# Tuning a nanobody against ubiquitin-related modifier 1

The binder, a nanobody, covers a hydrophobic patch of strands on an arthropod ubiquitin-related modifier 1 homolog, along with the largely acidic loops and helices around it. All structures and binding effects here are predicted by computation, and none has been measured.

Target sequence: MGTPELKIILEFSAGAELLFGNIKRRELALDGNQKWTIANLLKWMHANILTERPELFLQGDTVRPGILVLINDTDWELLGELDYELQPNDNVLFISTLHGG

Starting nanobody: QVQLVESGGGLVQAGGSLRLSCAASGFTSGPKFMAWYRQAPGKEREWVAAIIVKNDSIKYADSVKGRFTISRDNAKNTVYLQMNSLKPEDTAVYYCYVYSEDDYWGQGTQVTVSA

Structure prediction before any mutation:
């Protein structure tokens, strides 16, 4: 069997896309042999796709307070935030409140 | 085609109230996130208030907490901003924002608060 993949969708809105090369939607194929939480995803994003001004997206090990996170249209605060374990085809939306587009 | 139509802006004395409305139409999927942003002359556009539609989670900027109330009409895809105890520093163009499958911005409605 080949390498298993965990497929998820990242979306960025209200100016958050500016921190990611103006790409509003990305489909990711993550390593399926690893457990992925939002915490691990944020570290991966910092290392792989965050192209400028990381201080406007991250504070410590989490998103900066001006970034809202929806998982499948639900406020991540209801789903365990950093500890939420990603599932196949999850949609993770990051919305900026720091500046509008 | 998607349309956002703001209304309810105007001139008001400090301490007064205004109610903004934003009627949203033309979405192929319903709204996921509805918000108000504002932009004062010479400043960056800033967020004011938001509703996360699926769970009705409501959030406010610190500068407006206790004075502004965001609400929506589920049947009409309309979002409202009730603005009480207005201050001159609330003077700005207020923009309706909706996210569904893309960003959508209204054209803005002017709010002017005189001393």
């Amino acid at each position: 069997m080949g390498t298993p993949e965990l497929k998820i969708i990242l979306e960025f809105s209200a100016g958050a896309e500016l921190l990611f090369g103006n790409i509003k939607r990305r489909e990711l194929a993550l390593d399926g042999n690893q457990k992925w939480t939002i915490a691990n995803l944020l570290k991966w994003m910092h290392a792989n796709i965050l192209t400028e001004r990381p201080e406007l997206f991250l504070q410590g090990d989490t998103v900066r307070p001006g970034i809202l996170v929806l998982i499948n249209d639900t406020d991540w605060e209801l789903l365990g935030e950093l500890d939420y374990e990603l599932q196949p085809n999850d949609n993770v939306l990051f919305i900026s409140t720091l500046h509008g587009g | 085609q998607v349309q956002l139509v703001e209304s309810g802006g105007g001139l008001v004395q400090a301490g007064g109230s205004l109610r903004l409305s934003c009627a949203a139409s033309g979405f192929t999927s319903g709204p996921k996130f509805m918000a108000w942003y504002r932009q004062a002359p010479g400043k960056e556009r800033e967020w004011v208030a938001a509703i996360i539609v699926k769970n009705d989670s409501i959030k406010y900027a610190d500068s407006v907490k206790g004075r502004f109330t965001i609400s929506r009409d589920n049947a009409k895809n309309t979002v409202y901003l009730q603005m009480n105890s207005l201050k001159p520093e609330d003077t700005a163009v207020y923009y309706c924002y909706v996210y569904s499958e893309d960003d959508y911005w209204g054209q803005g409605t002017q709010v002017t608060v005189s001393a």

The target's patch comprises Leu68, Leu70, Leu93 and Ile95, with Asp73, Asp75 and Glu77 along one side and Ser13, Ala14 and Lys24 along another. Numbering runs sequentially along each chain, without an antibody scheme. Mutations are always in the binder, and the residues they contact are the target's. Each trial modifies, and is compared with, the best design so far.

## Trial 1

In CDR2, Ile52 packs on target Leu70 and Asp75. In CDR3, Asp103 touches Ser13, hydrogen-bonds to Ala14's backbone and pairs with Lys24, close to like-charged Glu17. Is predicted binding enhanced by I52Q+D103N?

No, it is greatly diminished, and no reliable binding pose emerges. Putting a polar group against leucine or giving up the salt bridge could be responsible.

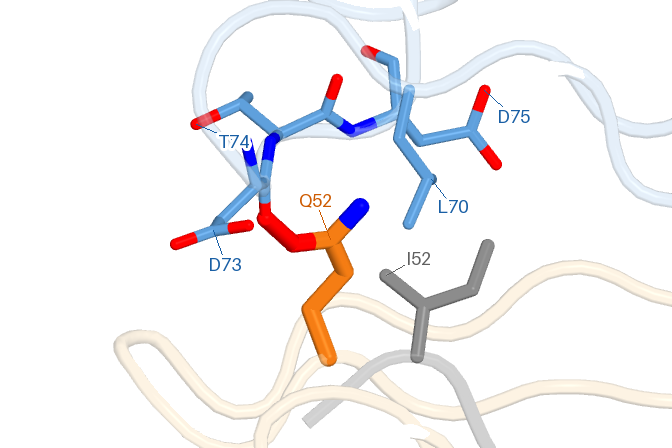
I52Q near target Leu70 and Asp75, with the old side chain gray, the new one orange and target residues blue. The close-ups each come from a single predicted structure, whose polar contacts are dashed; the description keeps to bonds found in a majority of the models.

## Trial 2

In CDR2, Lys54 hydrogen-bonds to target Asn72's backbone and packs on Asp73, while Asn55 bonds to Asp75's backbone and touches Leu78. Asp103 pairs with Lys24. Which direction does predicted binding move with K54R+N55D+D103E?

Upward, and all three are carried forward. Each position keeps its contacts, Asp55 adds Thr74, and binder Phe33 reaches Leu70, although binder Ser57 and Asp102 lose polar bonds. Closer packing may explain the gain, but no single mutation can be credited.

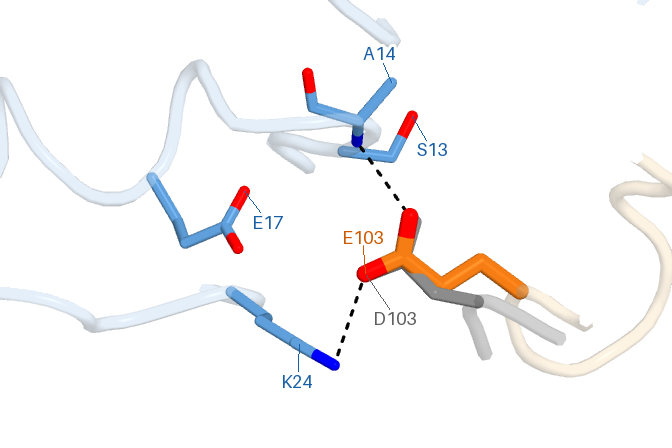
D103E beside target Ser13, Ala14, Glu17 and Lys24.

## Trial 3

Arg54 holds target Asn72 and Asp73, and Asp55 touches Thr74, Asp75 and Leu78. CDR3's Tyr99 hydrogen-bonds to Glu11 and packs on Ser13 and Leu93. How does modelled binding shift, if at all, with R54Y+D55R+Y99R?

It shifts downward. Arg55 pairs with Asp75 and Glu77, and Arg99 with Glu11, but the pose moves and Tyr54 takes over Leu70 and Asp75 from binder Ile52. The new salt bridges apparently cannot offset the rearrangement.

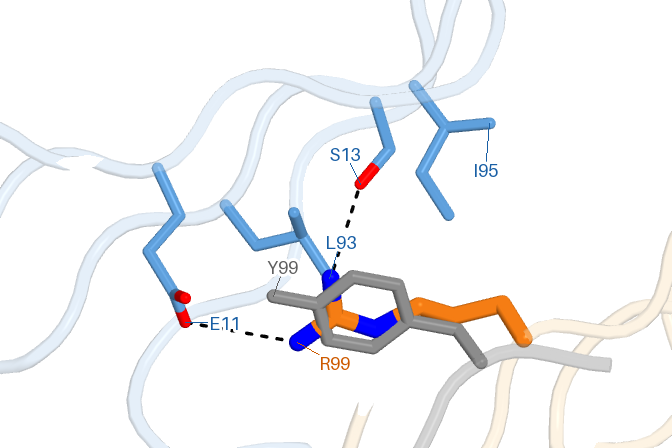
Y99R beside target Glu11, Ser13, Leu93 and Ile95.

## Trial 4

CDR2's Ser57 only grazes target Asp75 and Leu78, while Glu103 holds Ser13, Ala14 and Lys24. Is S57T+E103L a good or bad idea for predicted binding?

A very bad one, leaving no dependable pose. Leucine can neither pair with lysine nor hydrogen-bond through its side chain, making it the likelier culprit.

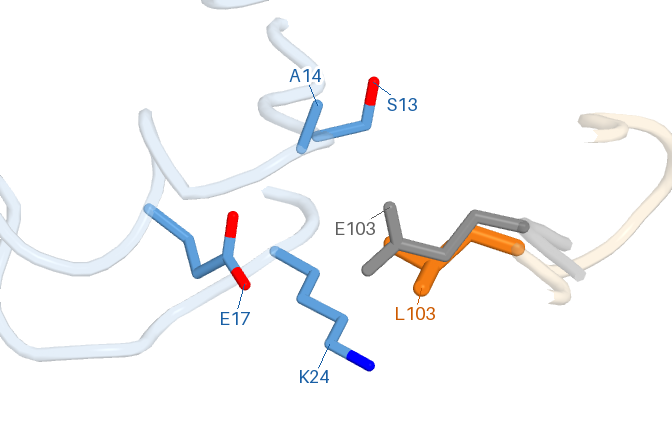
E103L beside target Ser13, Ala14, Glu17 and Lys24.

## Trial 5

Ser57 sits at the fringe of target Asp75 and Leu78. Does S57T alone enhance predicted binding?

No, it is essentially unaltered, and Ser57 stays. Threonine makes equally little contact, which points to E103L as the cause of the previous loss.

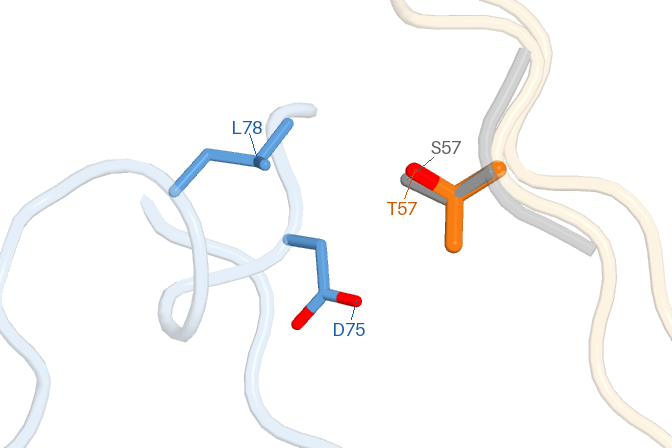
S57T near target Asp75 and Leu78.

## Trial 6

CDR1's Phe33 covers target Leu68, Leu70 and Ile95. Arg54 holds Asn72 and Asp73, and CDR3's Tyr97 hydrogen-bonds to Ser13 and packs on Ala14. Which way does computed binding move with F33R+R54E+Y97H?

Steeply downward, with no convincing pose. A charge on the hydrophobic patch, an acid beside Asp73 and a smaller ring at Ala14 could each contribute.

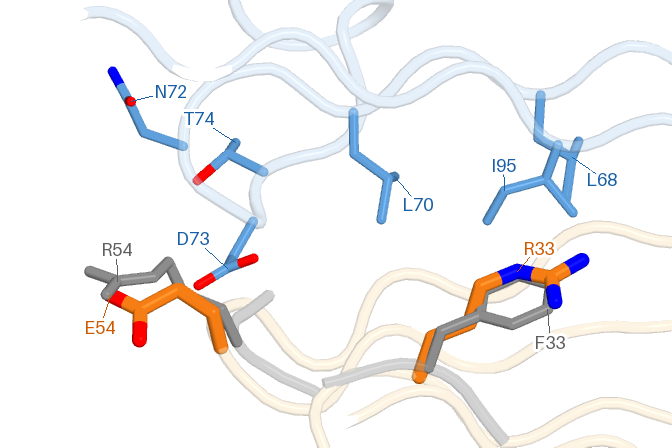
F33R+R54E near target Leu68, Leu70, Asn72, Asp73 and Ile95.

## Trial 7

Arg54 bonds to target Asn72's backbone, while Ser57 brushes Asp75 and Leu78. How is binding expected to shift with R54H+S57H?

It shifts downward. His54 keeps Asp73 but bonds to Thr74 instead of Asn72, and His57 bonds to Asp75 and Glu77. These additions may not replace arginine's reach and charge.

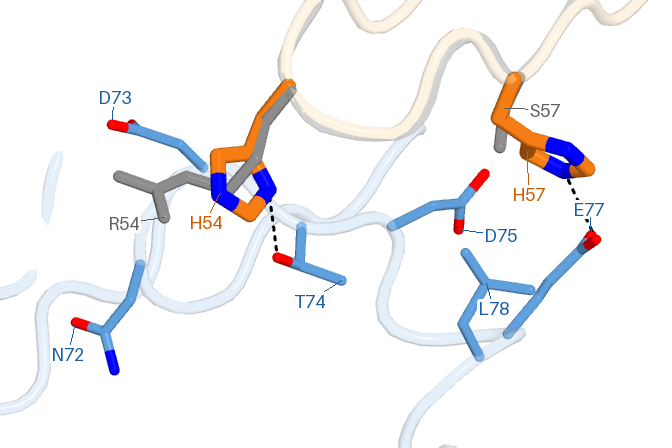
R54H+S57H near target Asn72, Thr74, Asp75 and Glu77.

## Trial 8

Ile52 rests on target Leu70 and Asp75, and Tyr97 on Ser13 and Ala14. I52Y+Y97N: good or bad for predicted binding?

Bad, by a wide margin. Tyr52 keeps both partners, but Asn97 makes no lasting contact. Losing the ring against Ala14 is the likelier cause, though tyrosine's bulk at 52 may also matter.

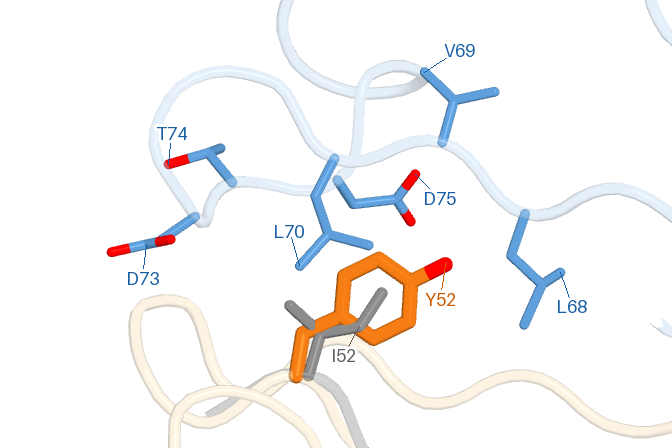
I52Y near target Leu68, Leu70 and Asp75.

## Trial 9

Asp55 packs on target Thr74 and Leu78 and bonds to Asp75's backbone. Is modelled binding enhanced by D55F?

No, it is about the same, so Asp55 stays. Phenylalanine keeps the packing without the hydrogen bond, and binder Phe33 slips off Leu70. Neither lost contact seems essential.

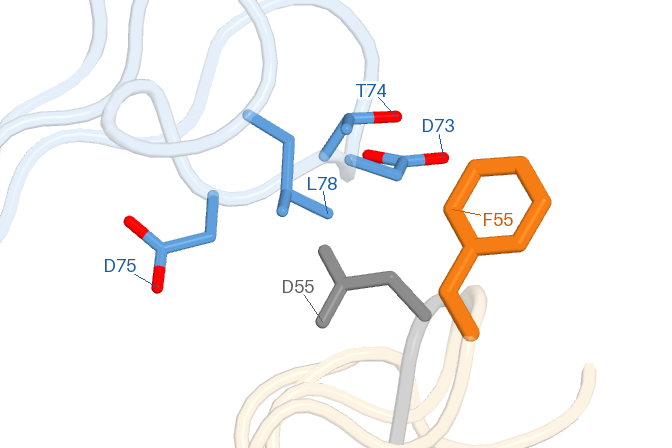
D55F beside target Thr74, Asp75 and Leu78.

## Trial 10

Asp55 touches target Thr74, Asp75 and Leu78; Tyr99 touches Glu11, Ser13 and Leu93; Glu103 touches Ser13, Ala14 and Lys24. Where does predicted binding go with D55K+Y99F+E103Y?

Sharply downward. Lys55 keeps only Leu78, and Phe99 only Leu93. Tyr103 packs against and hydrogen-bonds to Lys24 but loses the salt bridge and the bond to Ala14. As in trials 1 and 4, removing this acid is a plausible cause.

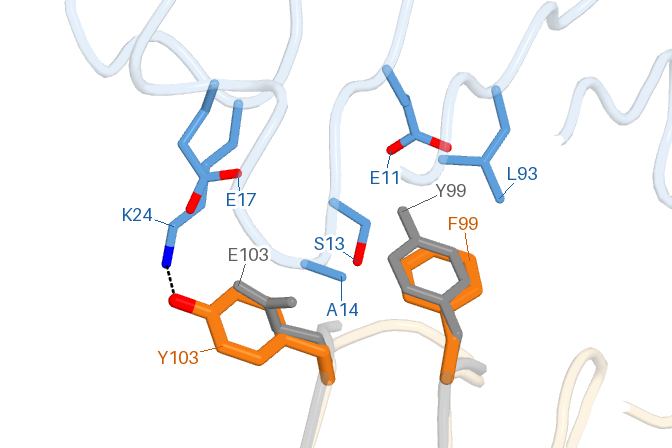
Y99F+E103Y near target Glu11, Ala14, Lys24 and Leu93.

## Trial 11

Arg54 and Asp55 hydrogen-bond to the target backbone at Asn72 and Asp75, respectively. How does computed binding respond to R54T+D55L?

It shifts downward. Thr54 bonds to Asp73's backbone and packs on Thr74, while Leu55 scarcely reaches Leu78. Since position 55 tolerates phenylalanine, losing arginine may matter more.

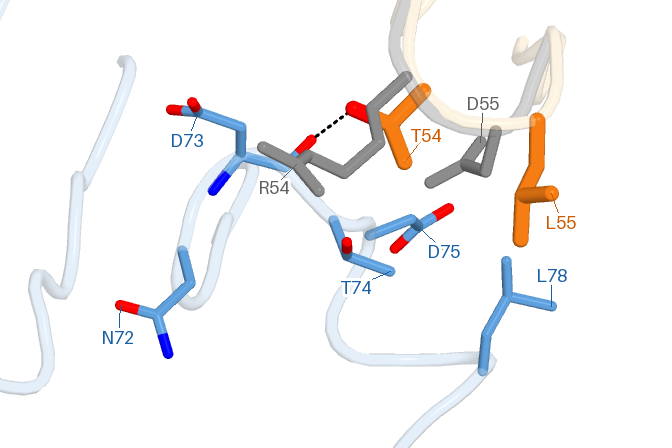
R54T+D55L along target Asn72 to Asp75 and Leu78.

## Trial 12

Phe33 covers target Leu68, Leu70 and Ile95, while Tyr99 bonds to Glu11 and packs on Ser13 and Leu93. Is F33Y+Y99L a good or bad idea for predicted affinity?

A good one: it rises, and both mutations are kept. Tyr33 retains Leu68 and Ile95, and Leu99 retains Ser13 and Leu93. Leucine may suit its hydrophobic neighbor, but contacts are only lost, so they do not explain the gain.

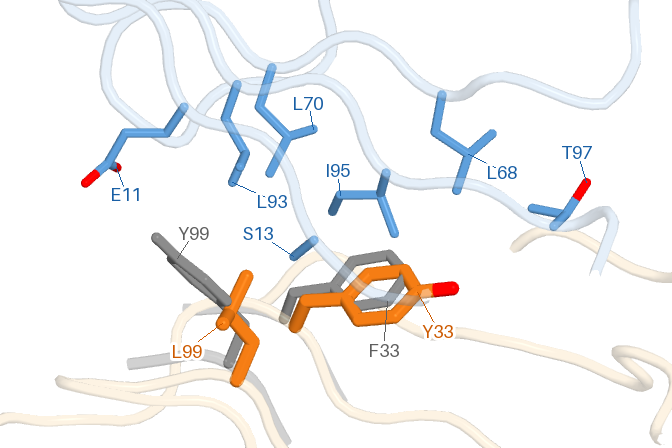
F33Y+Y99L near target Glu11, Leu68, Leu93 and Ile95.

## Trial 13

CDR1's Lys32 now forms a salt bridge with target Glu11 and packs on Asp73. Does K32R enhance predicted binding?

Yes, and it joins the best design so far. Arg32 forms salt bridges with both Glu11 and Asp73, probably because its broad guanidinium group can span the two acids.

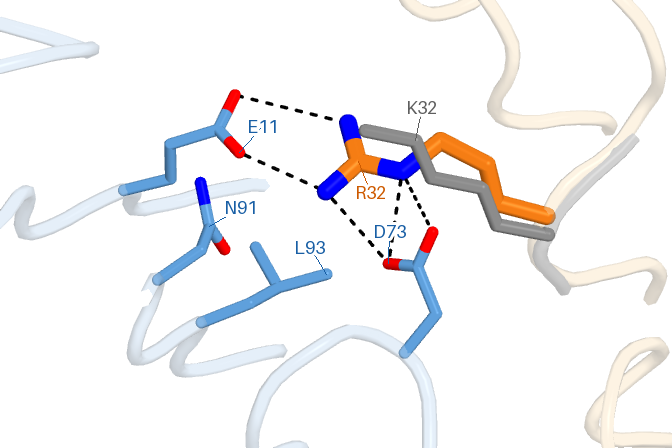
K32R beside target Glu11 and Asp73.

## Trial 14

Ser57 still only skims target Asp75 and Leu78. Which direction does modelled binding move with S57T in this updated design?

Nowhere; it stays flat, and serine remains. Threonine again hardly engages the target, so its extra methyl group seems to offer nothing.

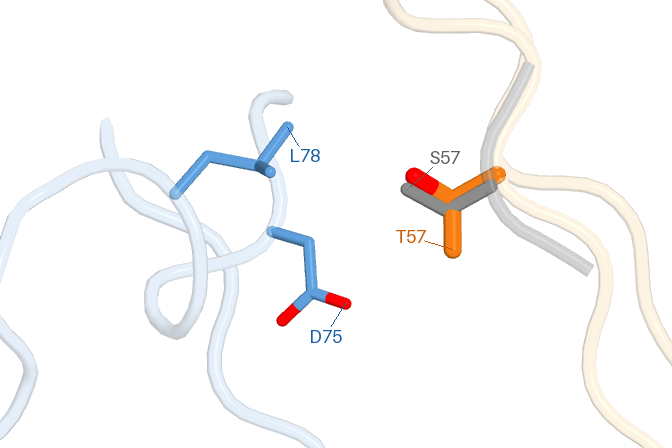
S57T near target Asp75 and Leu78.

## Trial 15

Tyr33 packs on target Leu68 and Ile95. How does predicted binding shift, if at all, with Y33I?

It shifts downward. Ile33 keeps Ile95 and trades Leu68 for Leu70, while binder Trp47 picks up Leu68. Isoleucine's short, branched shape may fit this patch less well than a ring, though the contacts leave the reason open.

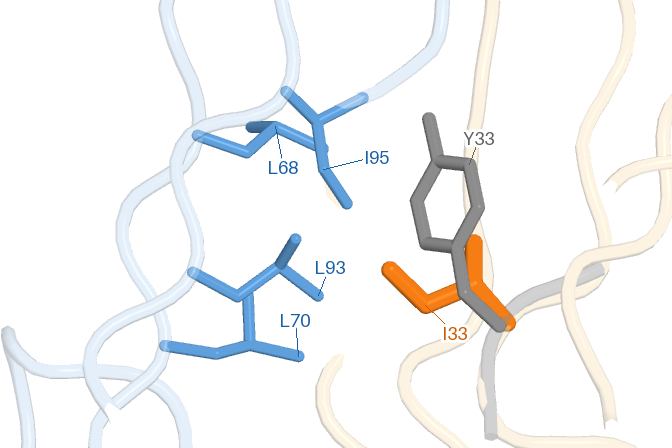
Y33I against target Leu68, Leu70, Leu93 and Ile95.

## Trial 16

Arg54 holds target Asn72 and Asp73, and Tyr97 now packs only on Ala14. R54N+Y97W: good or bad for computed binding?

Very bad. Asn54 swaps the Asn72 bond for one to Thr74, as histidine did. Trp97 touches Ser13, Ala14 and Ile95, yet binder Leu99 loses Ser13, which may signal crowding.

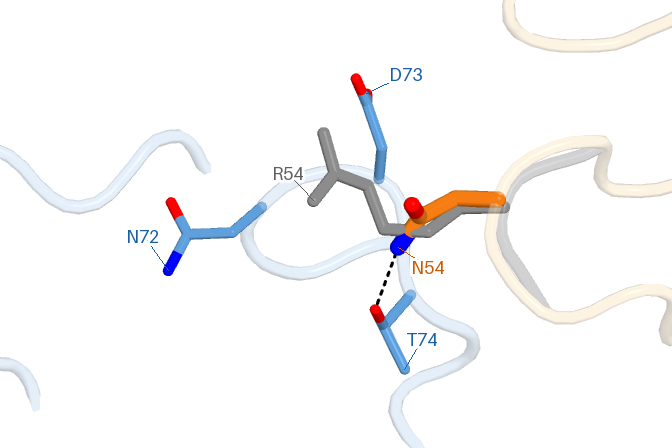
R54N beside target Asn72, Asp73 and Thr74.

## Trial 17

Tyr97 rests on target Ala14, and CDR3's Asp102 pairs with Lys24. Is predicted binding enhanced by Y97W+D102E?

No, it is greatly diminished. Trp97 makes the same contacts as before, and Glu102 has no stable partner. Tryptophan features in both large losses, suggesting it fits poorly despite touching more of the target.

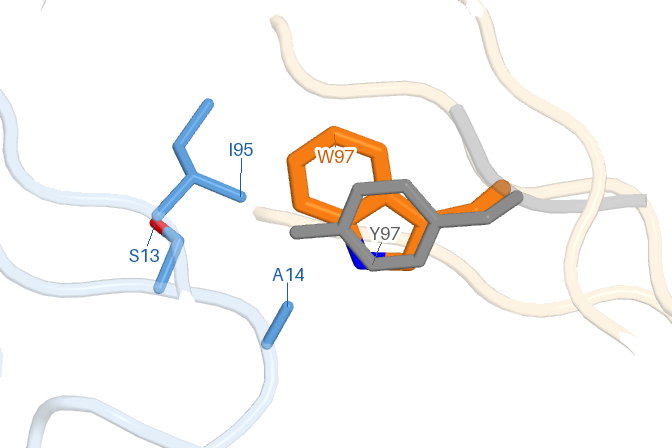
Y97W beside target Ser13, Ala14 and Ile95.

## Trial 18

Asp102 shares target Lys24 with binder Glu103. Which way does predicted binding move with D102L?

It stays flat, and Asp102 is retained. Leu102 makes no persistent contact, so this second salt bridge looks dispensable. That further implicates Trp97 in the previous trial.

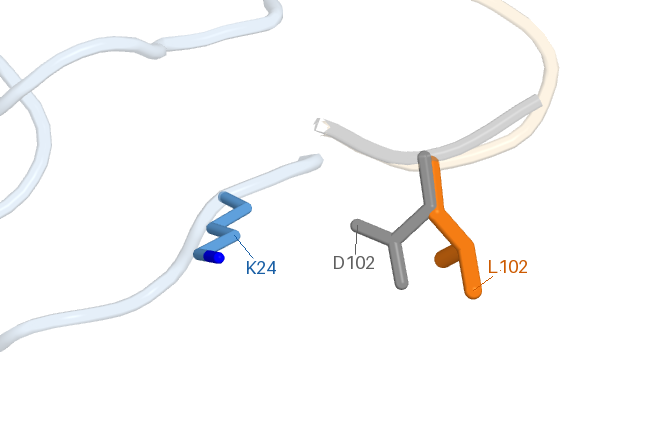
D102L near target Lys24.

## Trial 19

Tyr33 packs on target Leu68 and Ile95, Ile52 on Leu70 and Asp75, and Leu99 on Ser13 and Leu93. How does modelled binding shift with Y33L+I52V+L99I?

It doesn't shift appreciably, and the mutations are not kept. Leu33 only grazes Leu70 and Ile95, Val52 keeps Leu70, and Ile99 covers Leu93 and Ile95. Ile99 and new contacts from binder Ser57, Tyr97 and Glu103 may compensate, so a ring at 33 is not always required.

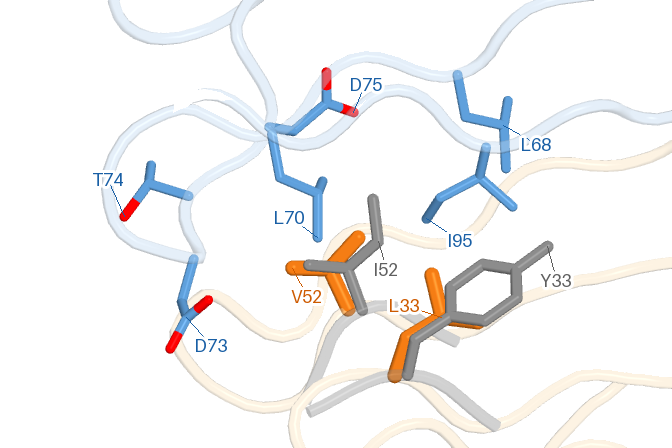
Y33L+I52V near target Leu68, Leu70, Asp75 and Ile95.

## The best design and what the target wants

The best design comes from trial 13 and carries K32R+F33Y+K54R+N55D+Y99L+D103E. It is predicted to bind far better than the start, with a confidently modelled interface.

Final nanobody: QVQLVESGGGLVQAGGSLRLSCAASGFTSGPRYMAWYRQAPGKEREWVAAIIVRDDSIKYADSVKGRFTISRDNAKNTVYLQMNSLKPEDTAVYYCYVLSEDEYWGQGTQVTVSA

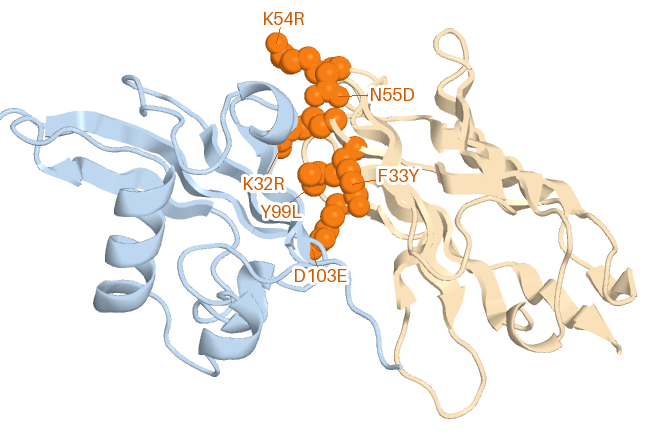
The final complex, with the target pale blue, the binder pale orange and side chains that differ from the start as orange spheres.

The predictions favor hydrophobic cover for the target's central patch: binder Tyr33 on Leu68 and Ile95, Ile52 on Leu70, and Leu99 on Leu93. Around it, they favor Arg32 between target Glu11 and Asp73, a long basic residue at 54 reaching Asn72's backbone, Tyr97 against Ala14, and an acid at 103 for Ala14's backbone and Lys24. The evidence for 54, 97 and 103 comes from combined mutations. Binder Tyr37, Trp47 and Lys59 also contact the target but are never varied.

Positions 55, 57 and 102 each tolerate a substitution without predicted gain. The predictions argue against neutralizing 103, replacing Tyr97, shortening Arg54 or introducing isoleucine alone at 33, and against assuming that more contacts mean tighter binding.